Biochemist: What surface does this minibinder cover on its target, the polymerase beta nucleotidyltransferase domain-containing protein from Halovivax?

Structural biologist: It lies across a helix, neighbouring strands and acidic loops, where hydrophobic side chains mix with charged ones. All structures and binding outcomes here are predictions, with no measured affinities behind them.

Biochemist: Here is the target sequence: MEPPAETTHRRAAAAFGRSVRDRFDDELEAIHLFGSVVRREERGVDSDVDLLVVLSDDADESRVTEEIRTIAYDIELDYGVVLSLVIRTQSALERDRNQPFVRTVTRTGQTLYG

And here is the starting binder: DRRRAEQKLRALRELYRELAAQLYELRFQMYSPDPGNPEKQEEFEAEIRELRRQAREVLKKIRALKREMAA

What do F28->L in the binder's first helix and R63->H in its second do together?

Structural biologist: Predicted affinity is about unchanged, so the starting design stays. F28 rests against the target's R88, while R63 hydrogen-bonds to the backbone of target L77 and D78. Both replacements only graze those partners. Binder R13 gains contacts with target Y73 and L77, which may compensate.

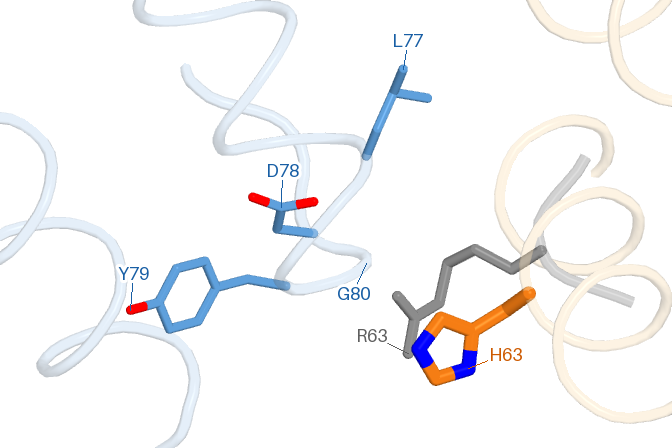
R63->H near target L77, D78, Y79 and G80, with the old side chain gray, the new one orange and target residues blue. Here and below, any dashes link polar atoms that lie close in one sampled model; a bond that most other predictions lack is treated as absent in the text.

Biochemist: What about R17->T, in the first helix?

Structural biologist: The mutant scores level with the starting design and is not kept. R17 leans on the target's Y73, whereas the shorter threonine has no lasting partner. That contact appears dispensable.

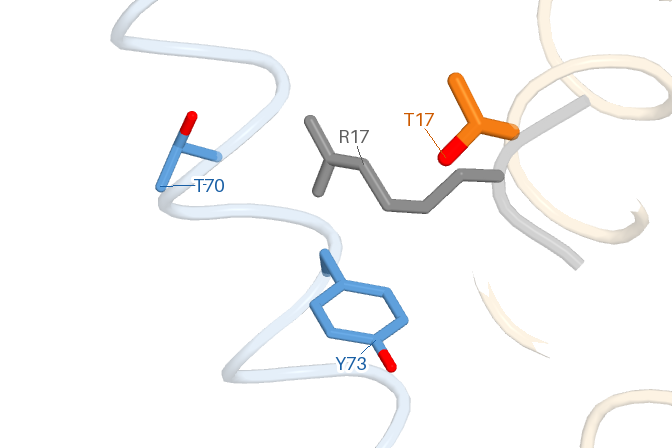
R17->T beside target T70 and Y73.

Biochemist: And Y16->M with Y24->L, on the same helix?

Structural biologist: Predicted affinity falls sharply, and the pair is dropped. Y16 lies against target Y73 and E76, hydrogen-bonding to E76, and Y24 covers target T65, R69, L85 and I87. The mutant cannot be placed reliably, so its contacts are unknown. Losing the aromatic rings probably costs packing, but either mutation could be responsible.

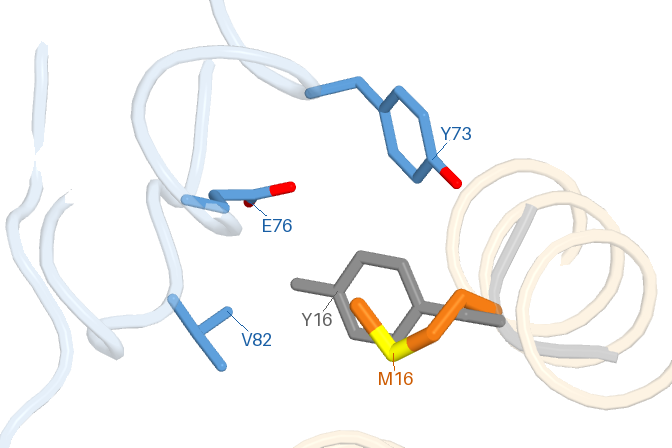
Y16->M laid onto the earlier design's pose, with target Y73, E76 and V82.

Biochemist: How does L23->I in the first helix fare with I62->Q in the second?

Structural biologist: The modelled interaction gets weaker, so neither is kept. L23 has no steady partner, and isoleucine just brushes target S84. I62 touches target L77, whereas glutamine meets Y73 and hydrogen-bonds to it. Giving up a hydrophobic contact may outweigh that bond, though the mutations are not separated.

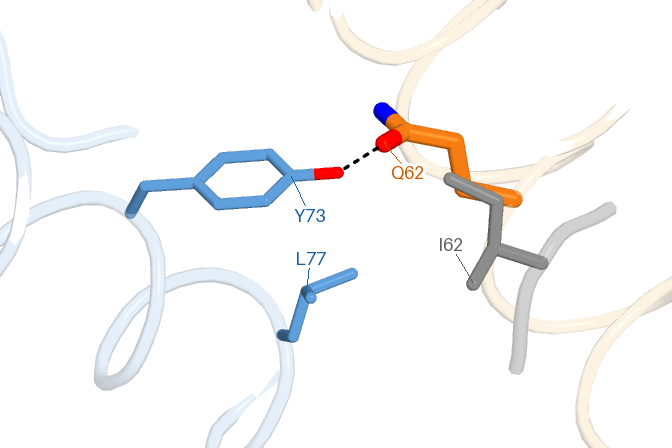
I62->Q with target Y73 and L77.

Biochemist: Does R17->Q make a difference?

Structural biologist: Predicted affinity holds about steady, and the starting design remains. Like threonine, glutamine lets go of the target's Y73 at no evident cost, suggesting that this position contributes little.

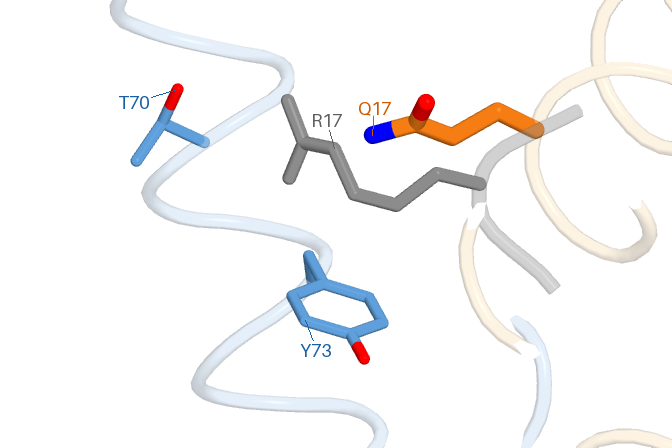
R17->Q beside target T70 and Y73.

Biochemist: What happens with R27->M, in the first helix?

Structural biologist: Predicted affinity increases, making this the best design so far. Arginine forms a salt bridge with target D50 and touches S84. Methionine gives up the bridge but lies against both S84 and V86, and binder R52 gains a hydrogen bond to S84. A flexible nonpolar chain probably suits this strand because it covers the valine without burying a charge.

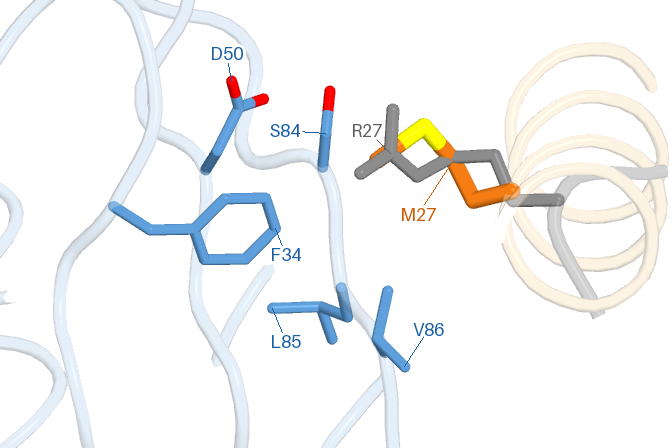
R27->M among target F34, D50, S84, L85 and V86.

Biochemist: With M27 in place, what does R49->K in the second helix do?

Structural biologist: It scores alongside the best design so far and is left out. Neither side chain holds a steady contact with the target, and the positive charge is preserved.

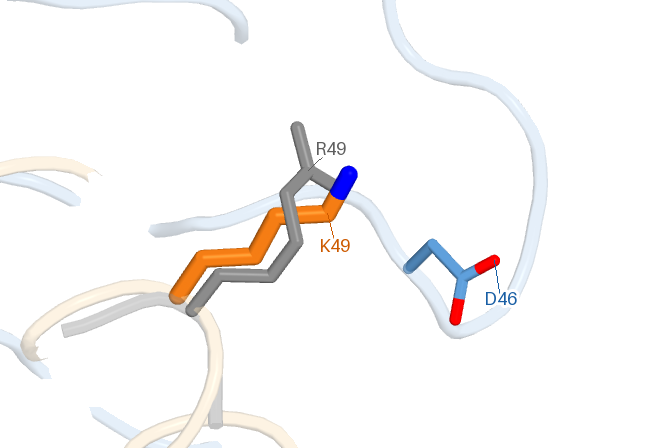
R49->K near target D46.

Biochemist: How about Y24->A together with Y31->A, both in the first helix?

Structural biologist: The modelled interaction is about as strong as before, and the pair is not adopted. A24 only skims target L85 and V86, surrendering the tyrosine's broad coverage. Y31 contacts target F34, V86 and F101, while A31 meets Q99 and F101. Binder M27 now reaches F34, and other contacts shift too. Neither ring seems indispensable, though a loss at one position could hide a gain at the other.

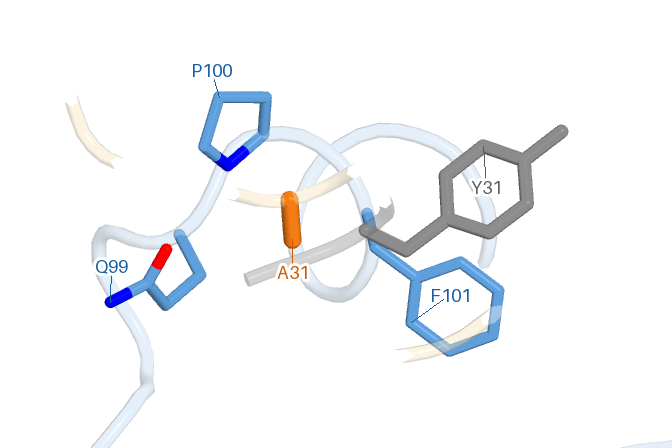
Y31->A with target Q99, P100 and F101, the old binder laid onto the new pose.

Biochemist: What follows from R13->Y and M27->V, again in the first helix?

Structural biologist: This mutant scores below the best design so far and is discarded. Y13 rests on target Y73, which R13 hardly reaches, but V27 only brushes the strand where methionine contacts S84 and V86. Binder Y24 also loses target I87. Valine may be too short, although the new tyrosine could share the blame.

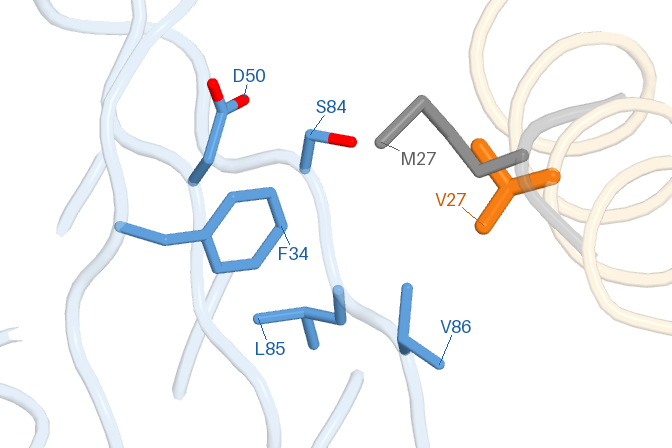
M27->V among target F34, D50, S84, L85 and V86.

Biochemist: And Y31->A paired with R52->Q in the second helix?

Structural biologist: Predicted affinity rises, and both mutations join M27 in the best design so far. A31 loses target F34 but keeps V86 and F101, and gains a backbone hydrogen bond with R88. Q52 gives up salt bridges to target D48 and D50, while still touching D48 and hydrogen-bonding to S84. Binder L23, M30 and S32 gain contacts with target S84, F101 and R88, respectively. Smaller side chains may let the binder settle closer, but neither mutation can take the credit alone.

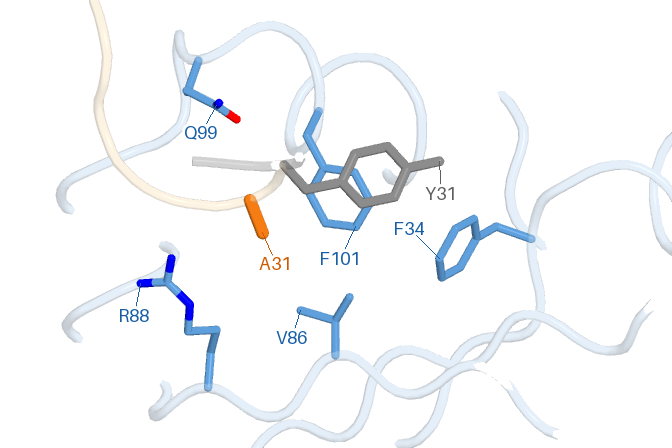
Y31->A with target F34, V86, R88, Q99 and F101.

Biochemist: What if Y24->D is combined with the reversal A31->Y?

Structural biologist: That combination is expected to hurt, so Y24 and A31 stay. Aspartate forms a salt bridge with target R69 but abandons T65, L85 and I87. Y31 regains target F34, while binder L23 and S32 lose their new contacts. A charge beside hydrophobic residues may be costly, or the restored ring may undo the closer fit.

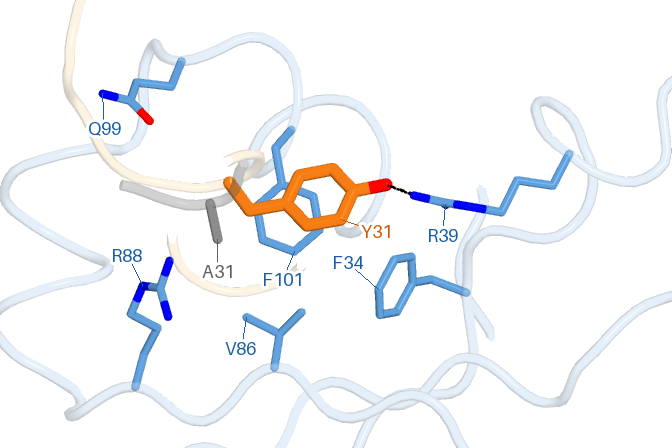
A31->Y with target F34, R39, V86, R88, Q99 and F101.

Biochemist: Where does Y16->V with K60->M, in the second helix, come out?

Structural biologist: Predicted affinity decreases steeply, and both are dropped. Valine still touches target Y73 but loses the packing and hydrogen bond with E76. Binder R63 also loses its hydrogen bonds to the target backbone. Position 60 has no steady contact either way, so losing Y16 is the likelier cause.

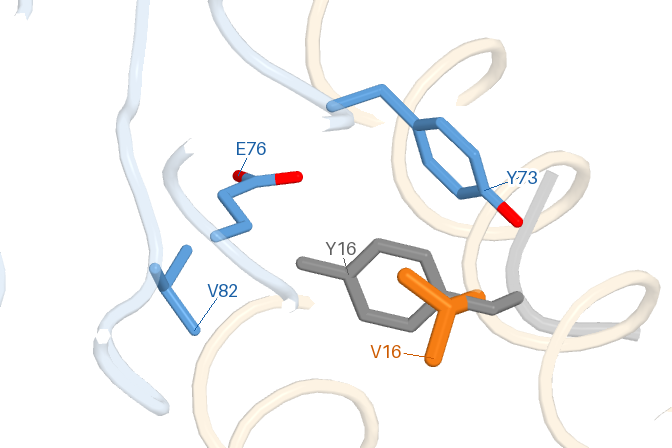
Y16->V with target Y73, E76 and V82.

Biochemist: What about R13->K and F28->D, in the first helix?

Structural biologist: The modelled interaction gets stronger, and this becomes the best design so far. K13 only grazes target Y73 and L77, a small change from arginine. Where F28 simply leans on target R88, D28 makes a salt bridge and a backbone hydrogen bond with it. Charge pairing is the plausible explanation, though aspartate is not tested alone. The gain comes despite binder S32 losing its bond to R88 and binder R49 approaching the like-charged target R43.

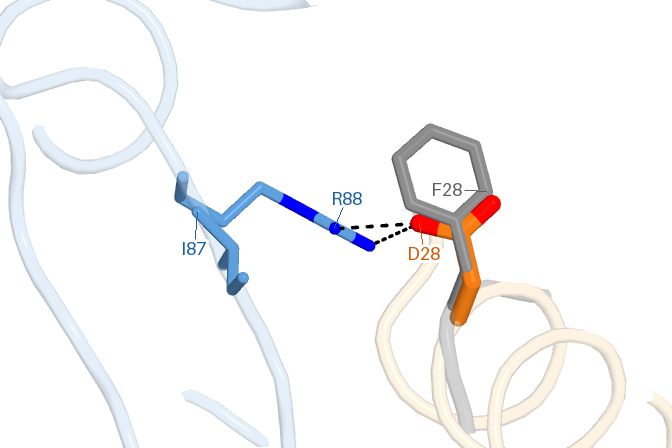
F28->D beside target I87 and R88.

Biochemist: On that background, what does L59->E in the second helix do?

Structural biologist: It scores far below the best design so far and is rejected. Leucine nestles among target E76, L77, G80 and V81. The mutant has no trustworthy placement, but glutamate would presumably push a negative charge into a largely nonpolar patch, next to the acidic E76.

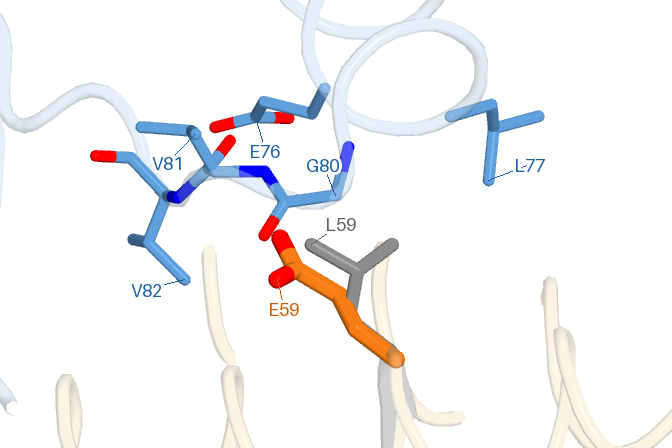
L59->E laid onto the earlier design's pose, with target E76, L77, G80, V81 and V82.

Biochemist: And M30->L, in the first helix?

Structural biologist: Predicted affinity hardly moves, so methionine stays. Both side chains contact target F101, and L30 adds a backbone hydrogen bond with Q99 to no clear benefit. Either hydrophobic residue seems adequate.

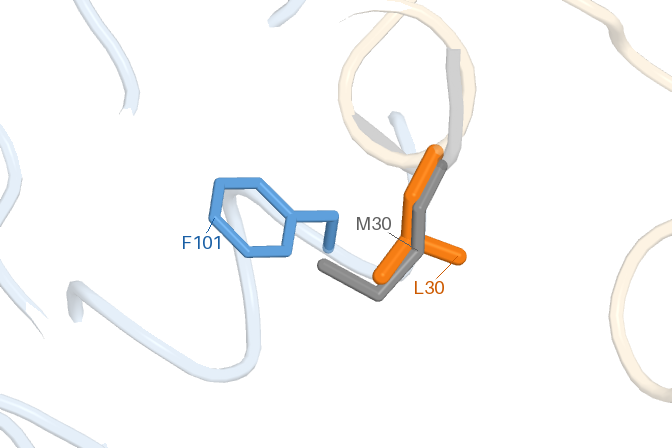
M30->L beside target F101.

Biochemist: What comes of Y16->W together with L59->W?

Structural biologist: The modelled interaction gets much weaker, and neither is retained. W16 preserves the contacts with target Y73 and E76, including the hydrogen bond, and adds L77. W59 keeps target L77 and G80 but loses E76 and V81. Binder A55 also loses target V82, and binder R56 its salt bridge to D48. The bulky rings may prop the second helix away, though their separate effects are unknown.

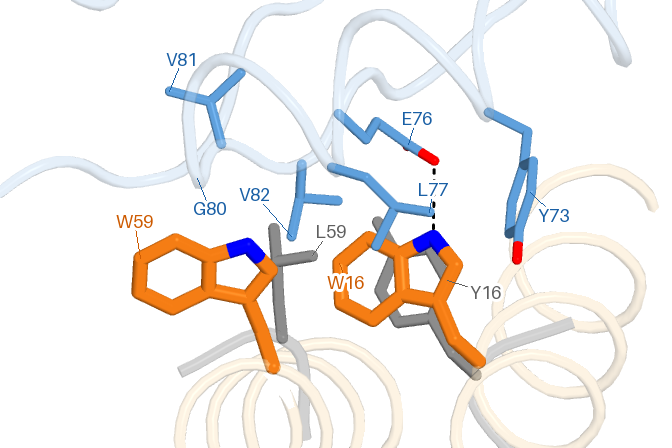
Y16->W and L59->W with target Y73, E76, L77, G80, V81 and V82.

Biochemist: How does R56->N, in the second helix, compare?

Structural biologist: Predicted affinity is essentially the same, and arginine stays. Asparagine keeps the contact with target V82 but loses D46 and the salt bridge to D48. Binder S32 regains its bond to target R88, and binder R49 no longer sits close to target R43, so the bridge is either minor or compensated.

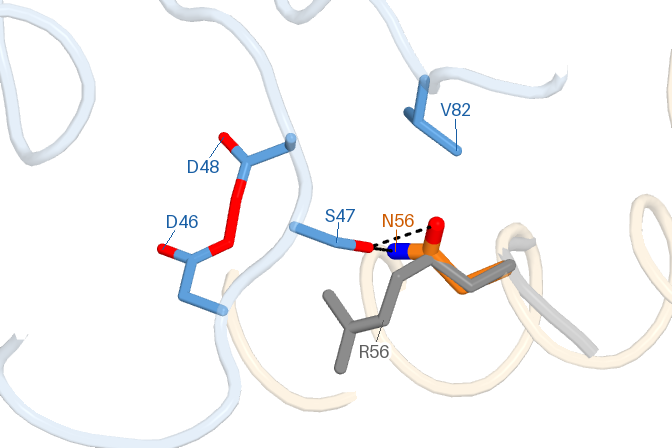
R56->N with target D46, S47, D48 and V82.

Biochemist: Which design comes out best overall?

Structural biologist: The one carrying R13->K, R27->M, F28->D, Y31->A and R52->Q. It scores far above the starting design, and its interface is predicted with confidence.

Its sequence is: DRRRAEQKLRALKELYRELAAQLYELMDQMASPDPGNPEKQEEFEAEIRELQRQAREVLKKIRALKREMAA

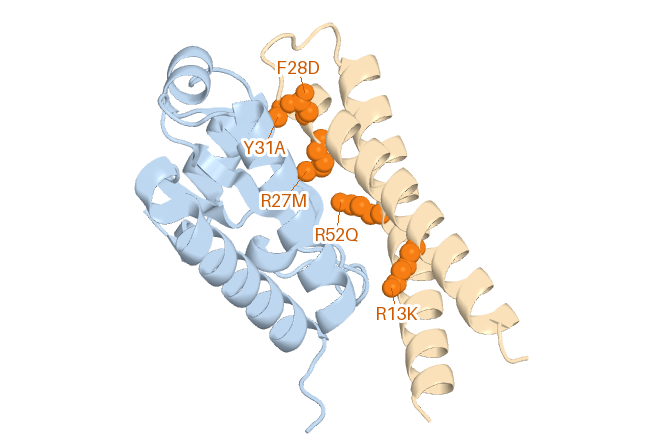
The whole final complex, with the target pale blue, the binder pale orange and side chains that differ from the start as orange spheres.

Biochemist: So what does this target want from a binder?

Structural biologist: The predictions favor a medium-sized hydrophobic residue, L59, against target L77, G80 and V81, and a tyrosine at binder position 16 against target Y73 and E76, although Y16 is only ever changed alongside another residue. Along the target's strands, they favor a long nonpolar chain at binder position 27 over S84 and V86. With less certainty, since these come from paired mutations, they favor an acid at 28 facing target R88, a small residue at 31 near target F101, a neutral hydrogen-bonding residue at 52, and keeping Y24 and I62 for packing. Binder positions 17, 30, 49 and 56 tolerate the substitutions tried.

The predictions argue against a negative charge at 59, tryptophans at both 16 and 59, and probably a short side chain at 27. They also caution against adding salt bridges on principle: the target is acidic here, yet the favored binder gives up its bridges to D50 while gaining nonpolar contact along the strand.